The target was a DUF3368 domain-containing protein from Betaproteobacteria, possibly just one domain of it. Its site combined a largely nonpolar helical surface with several arginines and neighbouring loops.

Target sequence: MSLTTSARIVVADAGPLIALGRLDALHLLPALFAEIQVTATVLAECAARPGFIDAQRIEQAVRDGWLKPCVEQFERPSGRLDPGEASAIARALEIEAGLLLDDRAAVVYARALGLKVIGTLGLLVLAKRRGKIERVAPLIEELQRGGHFLGPLAVQAALLAAGEEII

Starting minibinder, 84 residues: RRRRLRRIIRRLARELRNGERSPVEVLRILARILRRSGGWKWDEPPWPDDDSDDGFLGWLVWIVLSGEISNEEDLIEYFRRFVA

The binder's second and third helices lay against target L153, Q156, A157 and A158, while the stretch after its third helix met target R104 and R111. All structures and outcomes here were predicted by computer, and none was measured in an assay.

Round 1 made the substitution V64T in the binder's third helix. Taken alone, this variant was predicted to bind more tightly than the start, and it became the running best. Threonine packed on target L153 and A157 as valine had, keeping the shape while adding a hydroxyl. Binder S66 lost its hydrogen bond to target R111, so the contacts did not explain the gain.

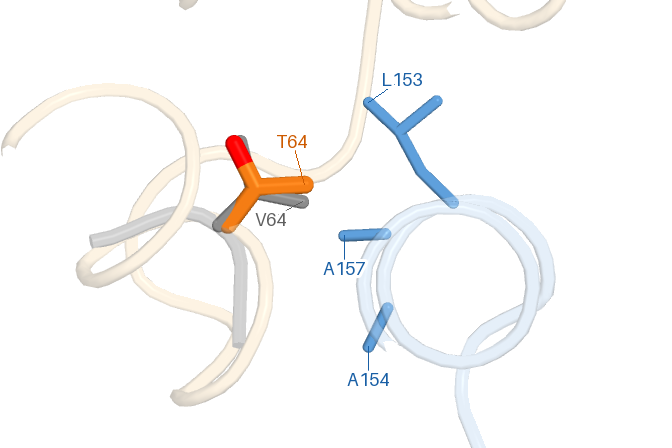
V64T beside target L153, A154 and A157, with the old side chain gray, the new one orange and target residues blue. In every panel, a dashed line is a polar contact in that particular model; the description keeps to bonds found in a majority of the models.

Round 2 tried E68D in the loop after that helix. My read of the prediction was a large loss in affinity. Glutamate had made a backbone hydrogen bond to target R104, packed on V107 and R111, and formed a salt bridge with R111. The variant could not be placed reliably, perhaps because aspartate offered the same charge with less reach.

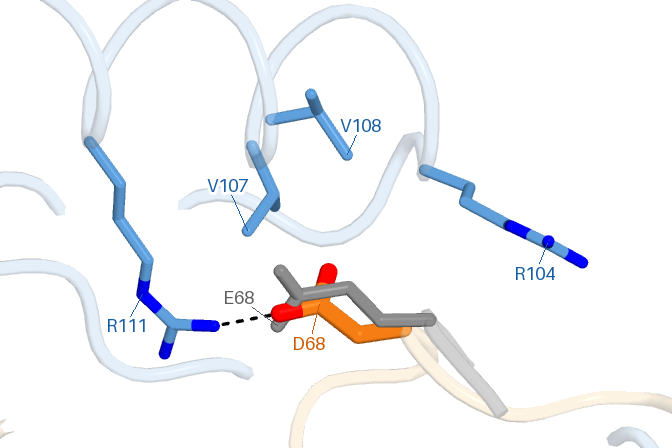
E68D with target R104, V107, V108 and R111.

Round 3 applied I69R in the same loop, which was predicted to be highly detrimental to binding. Isoleucine had only grazed target L153, and no dependable complex emerged with arginine. A positive charge may have suited this arginine-rich region poorly, or upset the binder's own packing.

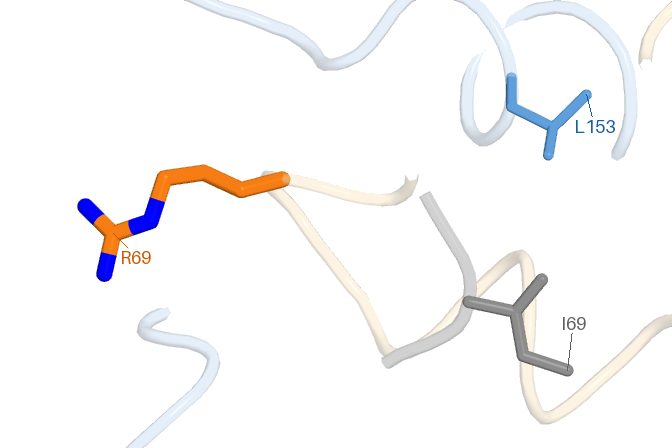
I69R laid onto the earlier design's pose, near target L153.

Round 4 tested L65F in the third helix. This variant was expected to bind far less tightly than the running best. Leucine had rested on target A157 and A158, whereas phenylalanine left the binding mode uncertain. Its rigid ring was plausibly too bulky for that space.

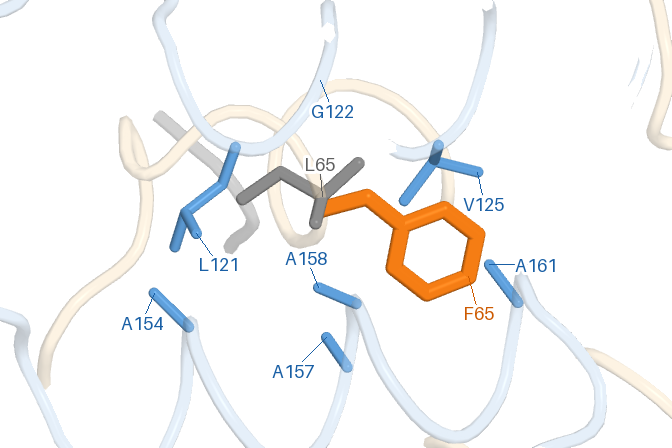
L65F among target L121, V125, A157 and A158.

Round 5 combined L27F, E44Y and T64Y. The prediction pointed to a steep drop in affinity. In the second helix, binder L27 had packed on target L153, Q156, A157 and L160. Binder T64 had shared L153 and A157, and loop residue E44 had brushed target S2 and L3. No convincing arrangement survived. Aromatic rings may have crowded the helical contact, but no single substitution could be blamed.

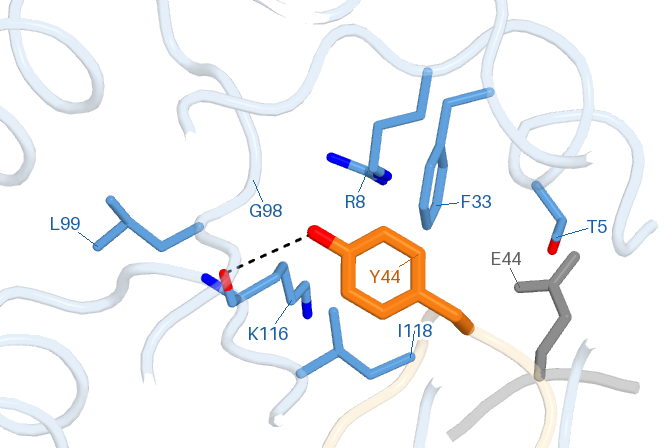
E44Y near target T5, R8, K116 and I118.

Round 6 introduced R28I in the second helix, and it was predicted to harm binding severely. Arginine had lain against target L160 and E165, and in the starting design had formed a salt bridge with E165. With isoleucine the placement became unreliable, suggesting that length or positive charge mattered here.

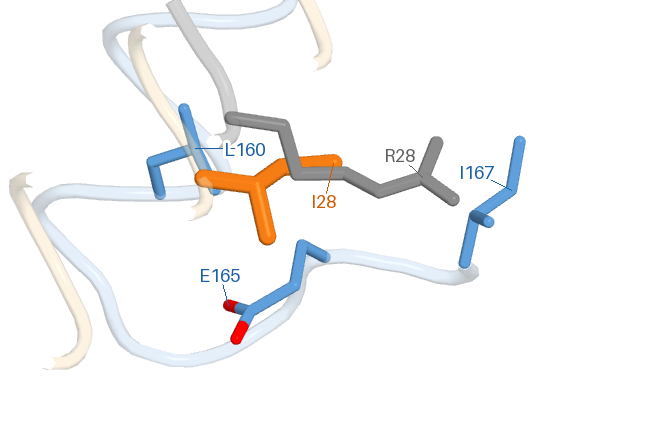
R28I with target L160, E165 and I167.

Round 7 made A31V, a turn further along that helix. The variant was predicted to bind more tightly and became the running best. Both residues packed on target L160, and valine's extra methyl groups probably filled that hydrophobic contact better.

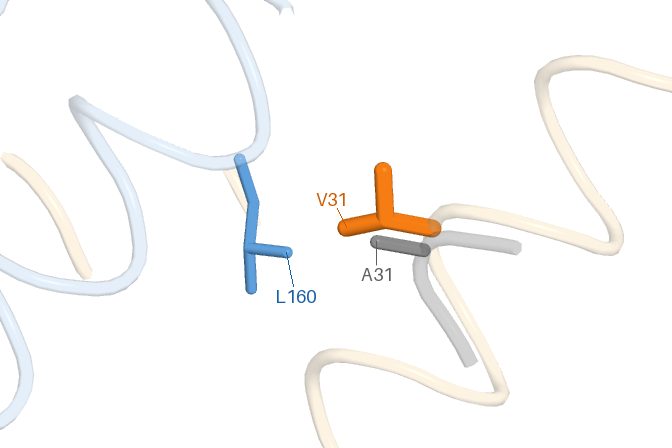
A31V beside target L160.

Round 8 combined E25D, W42G and E68M. I read the computed result as a major loss in affinity. Binder E25 had no lasting contact, loop residue W42 had packed on target V125, R129 and A161, and E68 had engaged target R104, V107 and R111. The variant found no trustworthy position. Losing the salt bridge to R111 was a plausible cause, though the substitutions were not separated.

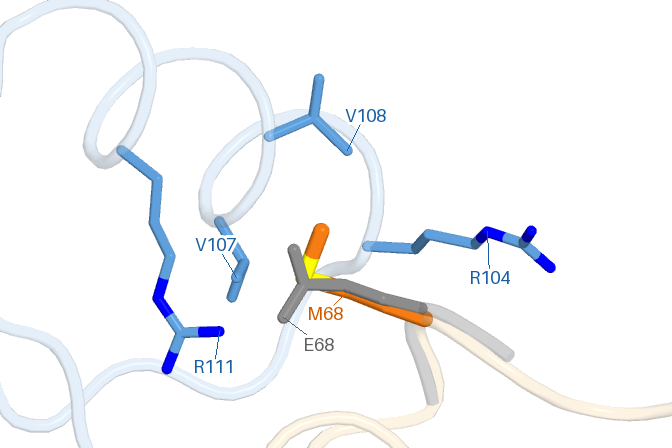
E68M with target R104, V107, V108 and R111.

Round 9 applied L65I, which was predicted to benefit binding and was carried forward. Isoleucine kept the packing on target A157 and A158 and also reached L121. Set beside the phenylalanine result, this suggested that the spot favored a well-fitting aliphatic shape over added bulk.

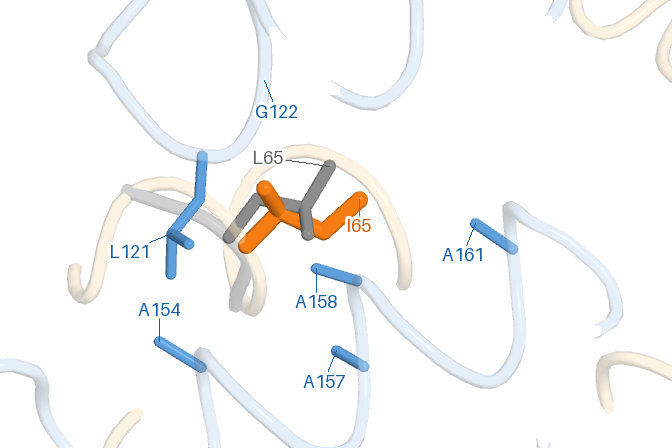
L65I among target L121, A154, A157 and A158.

Round 10 tested S70A in the loop after the third helix. The variant was expected to bind about as tightly as the running best, which stayed in place. Serine and alanine both just skimmed target L153, and binder W47 picked up packing on target T4. The hydroxyl seemed dispensable in this design.

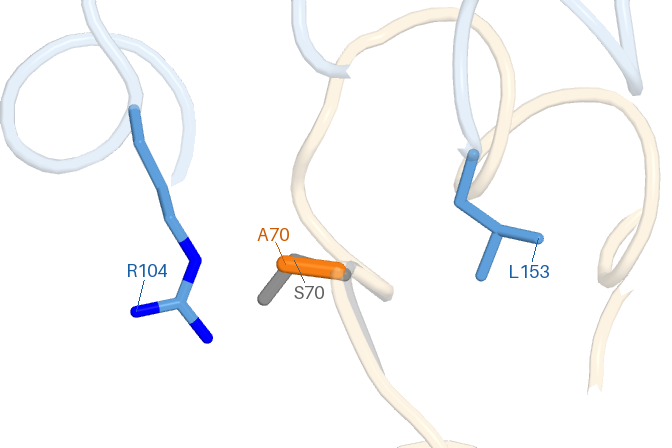
S70A near target R104 and L153.

Round 11 tried V31M. The prediction showed probably no real difference in affinity, so valine stayed. Methionine packed on target A161 instead of L160, apparently trading one nonpolar contact for a comparable one.

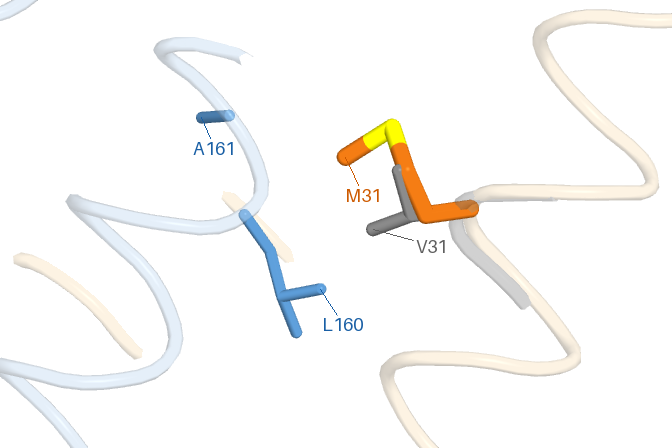
V31M beside target L160 and A161.

Round 12 applied E68D again, now to the updated running best, and it was predicted to be detrimental to binding. Aspartate kept the salt bridge to target R111 but lost the backbone hydrogen bond to R104 and the packing on V107 and R111. New hydrogen bonds, from binder S66 to target R111 and binder S70 to target R104, did not compensate. Charge alone appeared insufficient without glutamate's length.

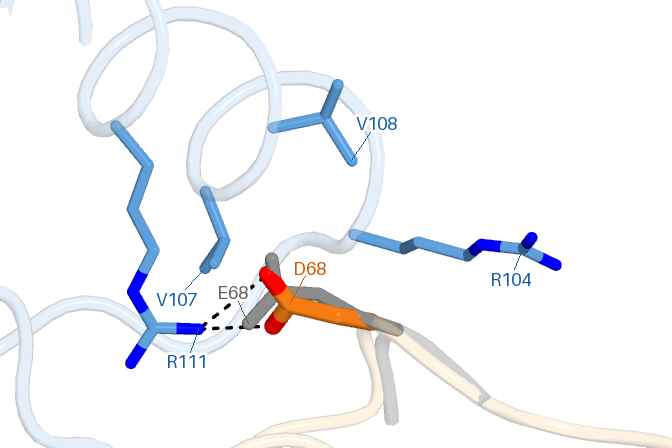
E68D in the updated design, with target R104, V107, V108 and R111.

Round 13 combined W42Y, I63V and E68Y. This variant was modelled as binding much less tightly than the running best. Binder Y42 stayed on target R129 but lost A161, and position 63 remained marginal to target R111. Binder Y68 kept the backbone hydrogen bond to target R104 and packed on V108, giving up V107 and R111. Elsewhere, binder E44, P45 and S70 gained contacts with target R8, I118 and R104, respectively. The missing R111 salt bridge was again a suspect, though not isolated.

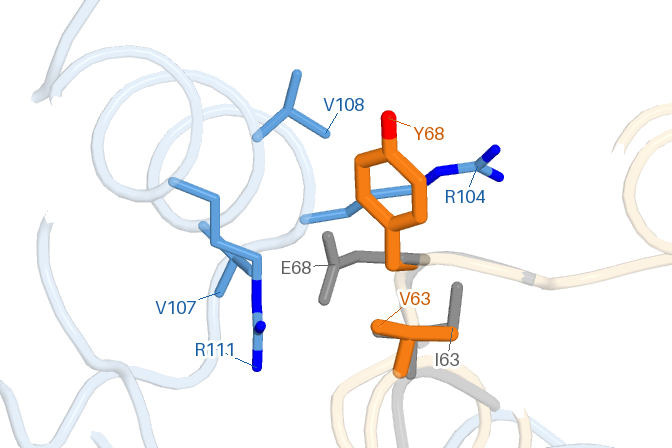
E68Y and I63V with target R104, V107, V108 and R111.

Round 14 made T64I. My reading was a predicted loss in affinity. Isoleucine still packed on target L153 and A157, but binder L27 shifted from target L153 to L160. The larger side chain may have displaced its neighbour, consistent with a preference for a small residue at 64.

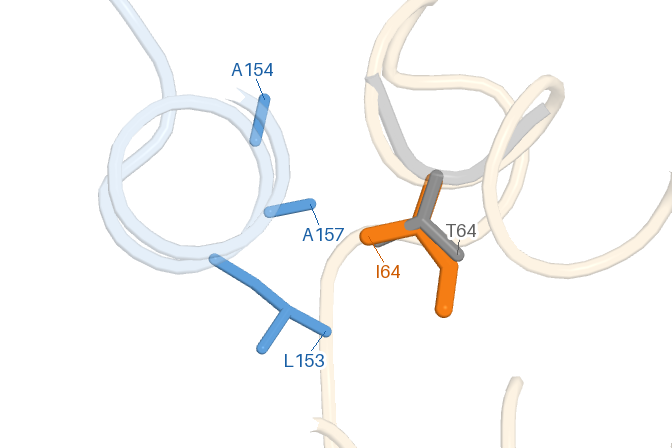
T64I beside target L153, A154 and A157.

Round 15 applied R35F, W42G and W47D together. The set was predicted to be beneficial for binding and became the running best. In the second helix, F35 packed on target A161, replacing arginine's hydrogen bonds to the backbone of L160 and A161. Binder G42 gave up tryptophan's packing on target R129 and A161, and D47 lost the contact with target K116.

The surrounding loop made new contacts: binder K41 formed a backbone hydrogen bond to target R129, D43 packed on R129, and P45 packed on target T4. Removing the tryptophans may have let the loop resettle while phenylalanine covered A161, but the credit belonged to the set. W42G had also appeared in round 8, so its effect could not be judged apart from its partners.

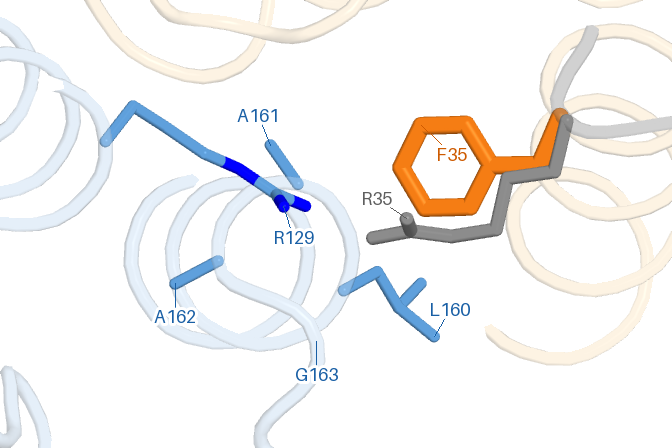
R35F with target R129, L160 and A161.

Round 16 tested S66Y at the end of the third helix. The variant was expected to bind less tightly than the running best. Serine had hardly met target D102 and R111, while tyrosine hydrogen-bonded to the backbone of V117, I118 and G119 and packed on I118 and G119. However, binder E68 lost its backbone hydrogen bond to target R104 and its packing on V107, and binder E44 left target T4. The new contacts seemed to cost more valuable ones.

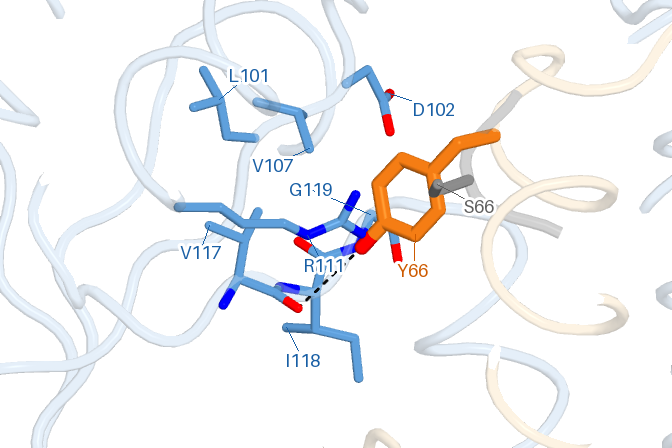
S66Y with target D102, R111, V117, I118 and G119.

Round 17 tried D74E in the fourth helix. I read the prediction as no real change in affinity, and aspartate stayed. Both acids formed a salt bridge with target R104, so length seemed less important here than at 68.

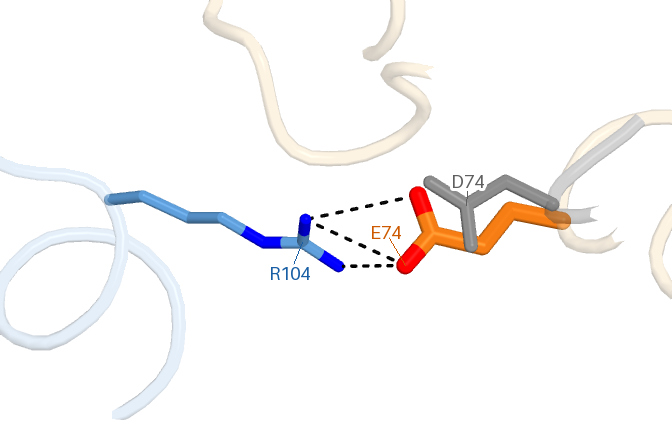
D74E beside target R104.

The best design overall was the one from round 15, carrying A31V, R35F, W42G, W47D, T64 in place of V64, and L65I. It was predicted to bind far better than the start, with a confidently modelled interface.

Final sequence: RRRRLRRIIRRLARELRNGERSPVEVLRILVRILFRSGGWKGDEPPDPDDDSDDGFLGWLVWITISGEISNEEDLIEYFRRFVA

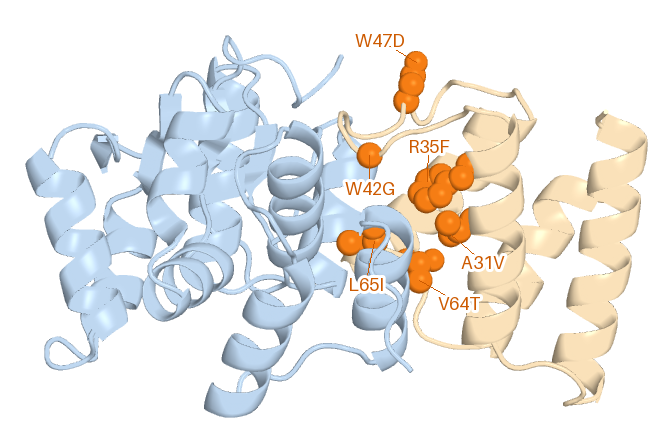
The final complex, with the target pale blue, the binder pale orange and side chains that differ from the start as orange spheres.

Overall, the predictions favored close-fitting, mostly nonpolar side chains against target L121, L153, A157, A158, L160 and A161. On the binder, that meant a small threonine at 64, isoleucine at 65, and valine or methionine at 31, alongside the retained L27 and R28. F35 was favored as part of a set with G42 and D47. Binder W59 on target R111 and W62 on target I118 and G122 added packing, though neither was varied.

At target R104 and R111, the predictions favored acidic partners: glutamate specifically at binder position 68, and either acid at 74. They argued against shortening E68, enlarging 64, placing aromatic rings at 65 or 66, putting arginine at 69, or replacing R28 with isoleucine. Extra contacts did not improve predicted binding when those of E68 were lost along the way.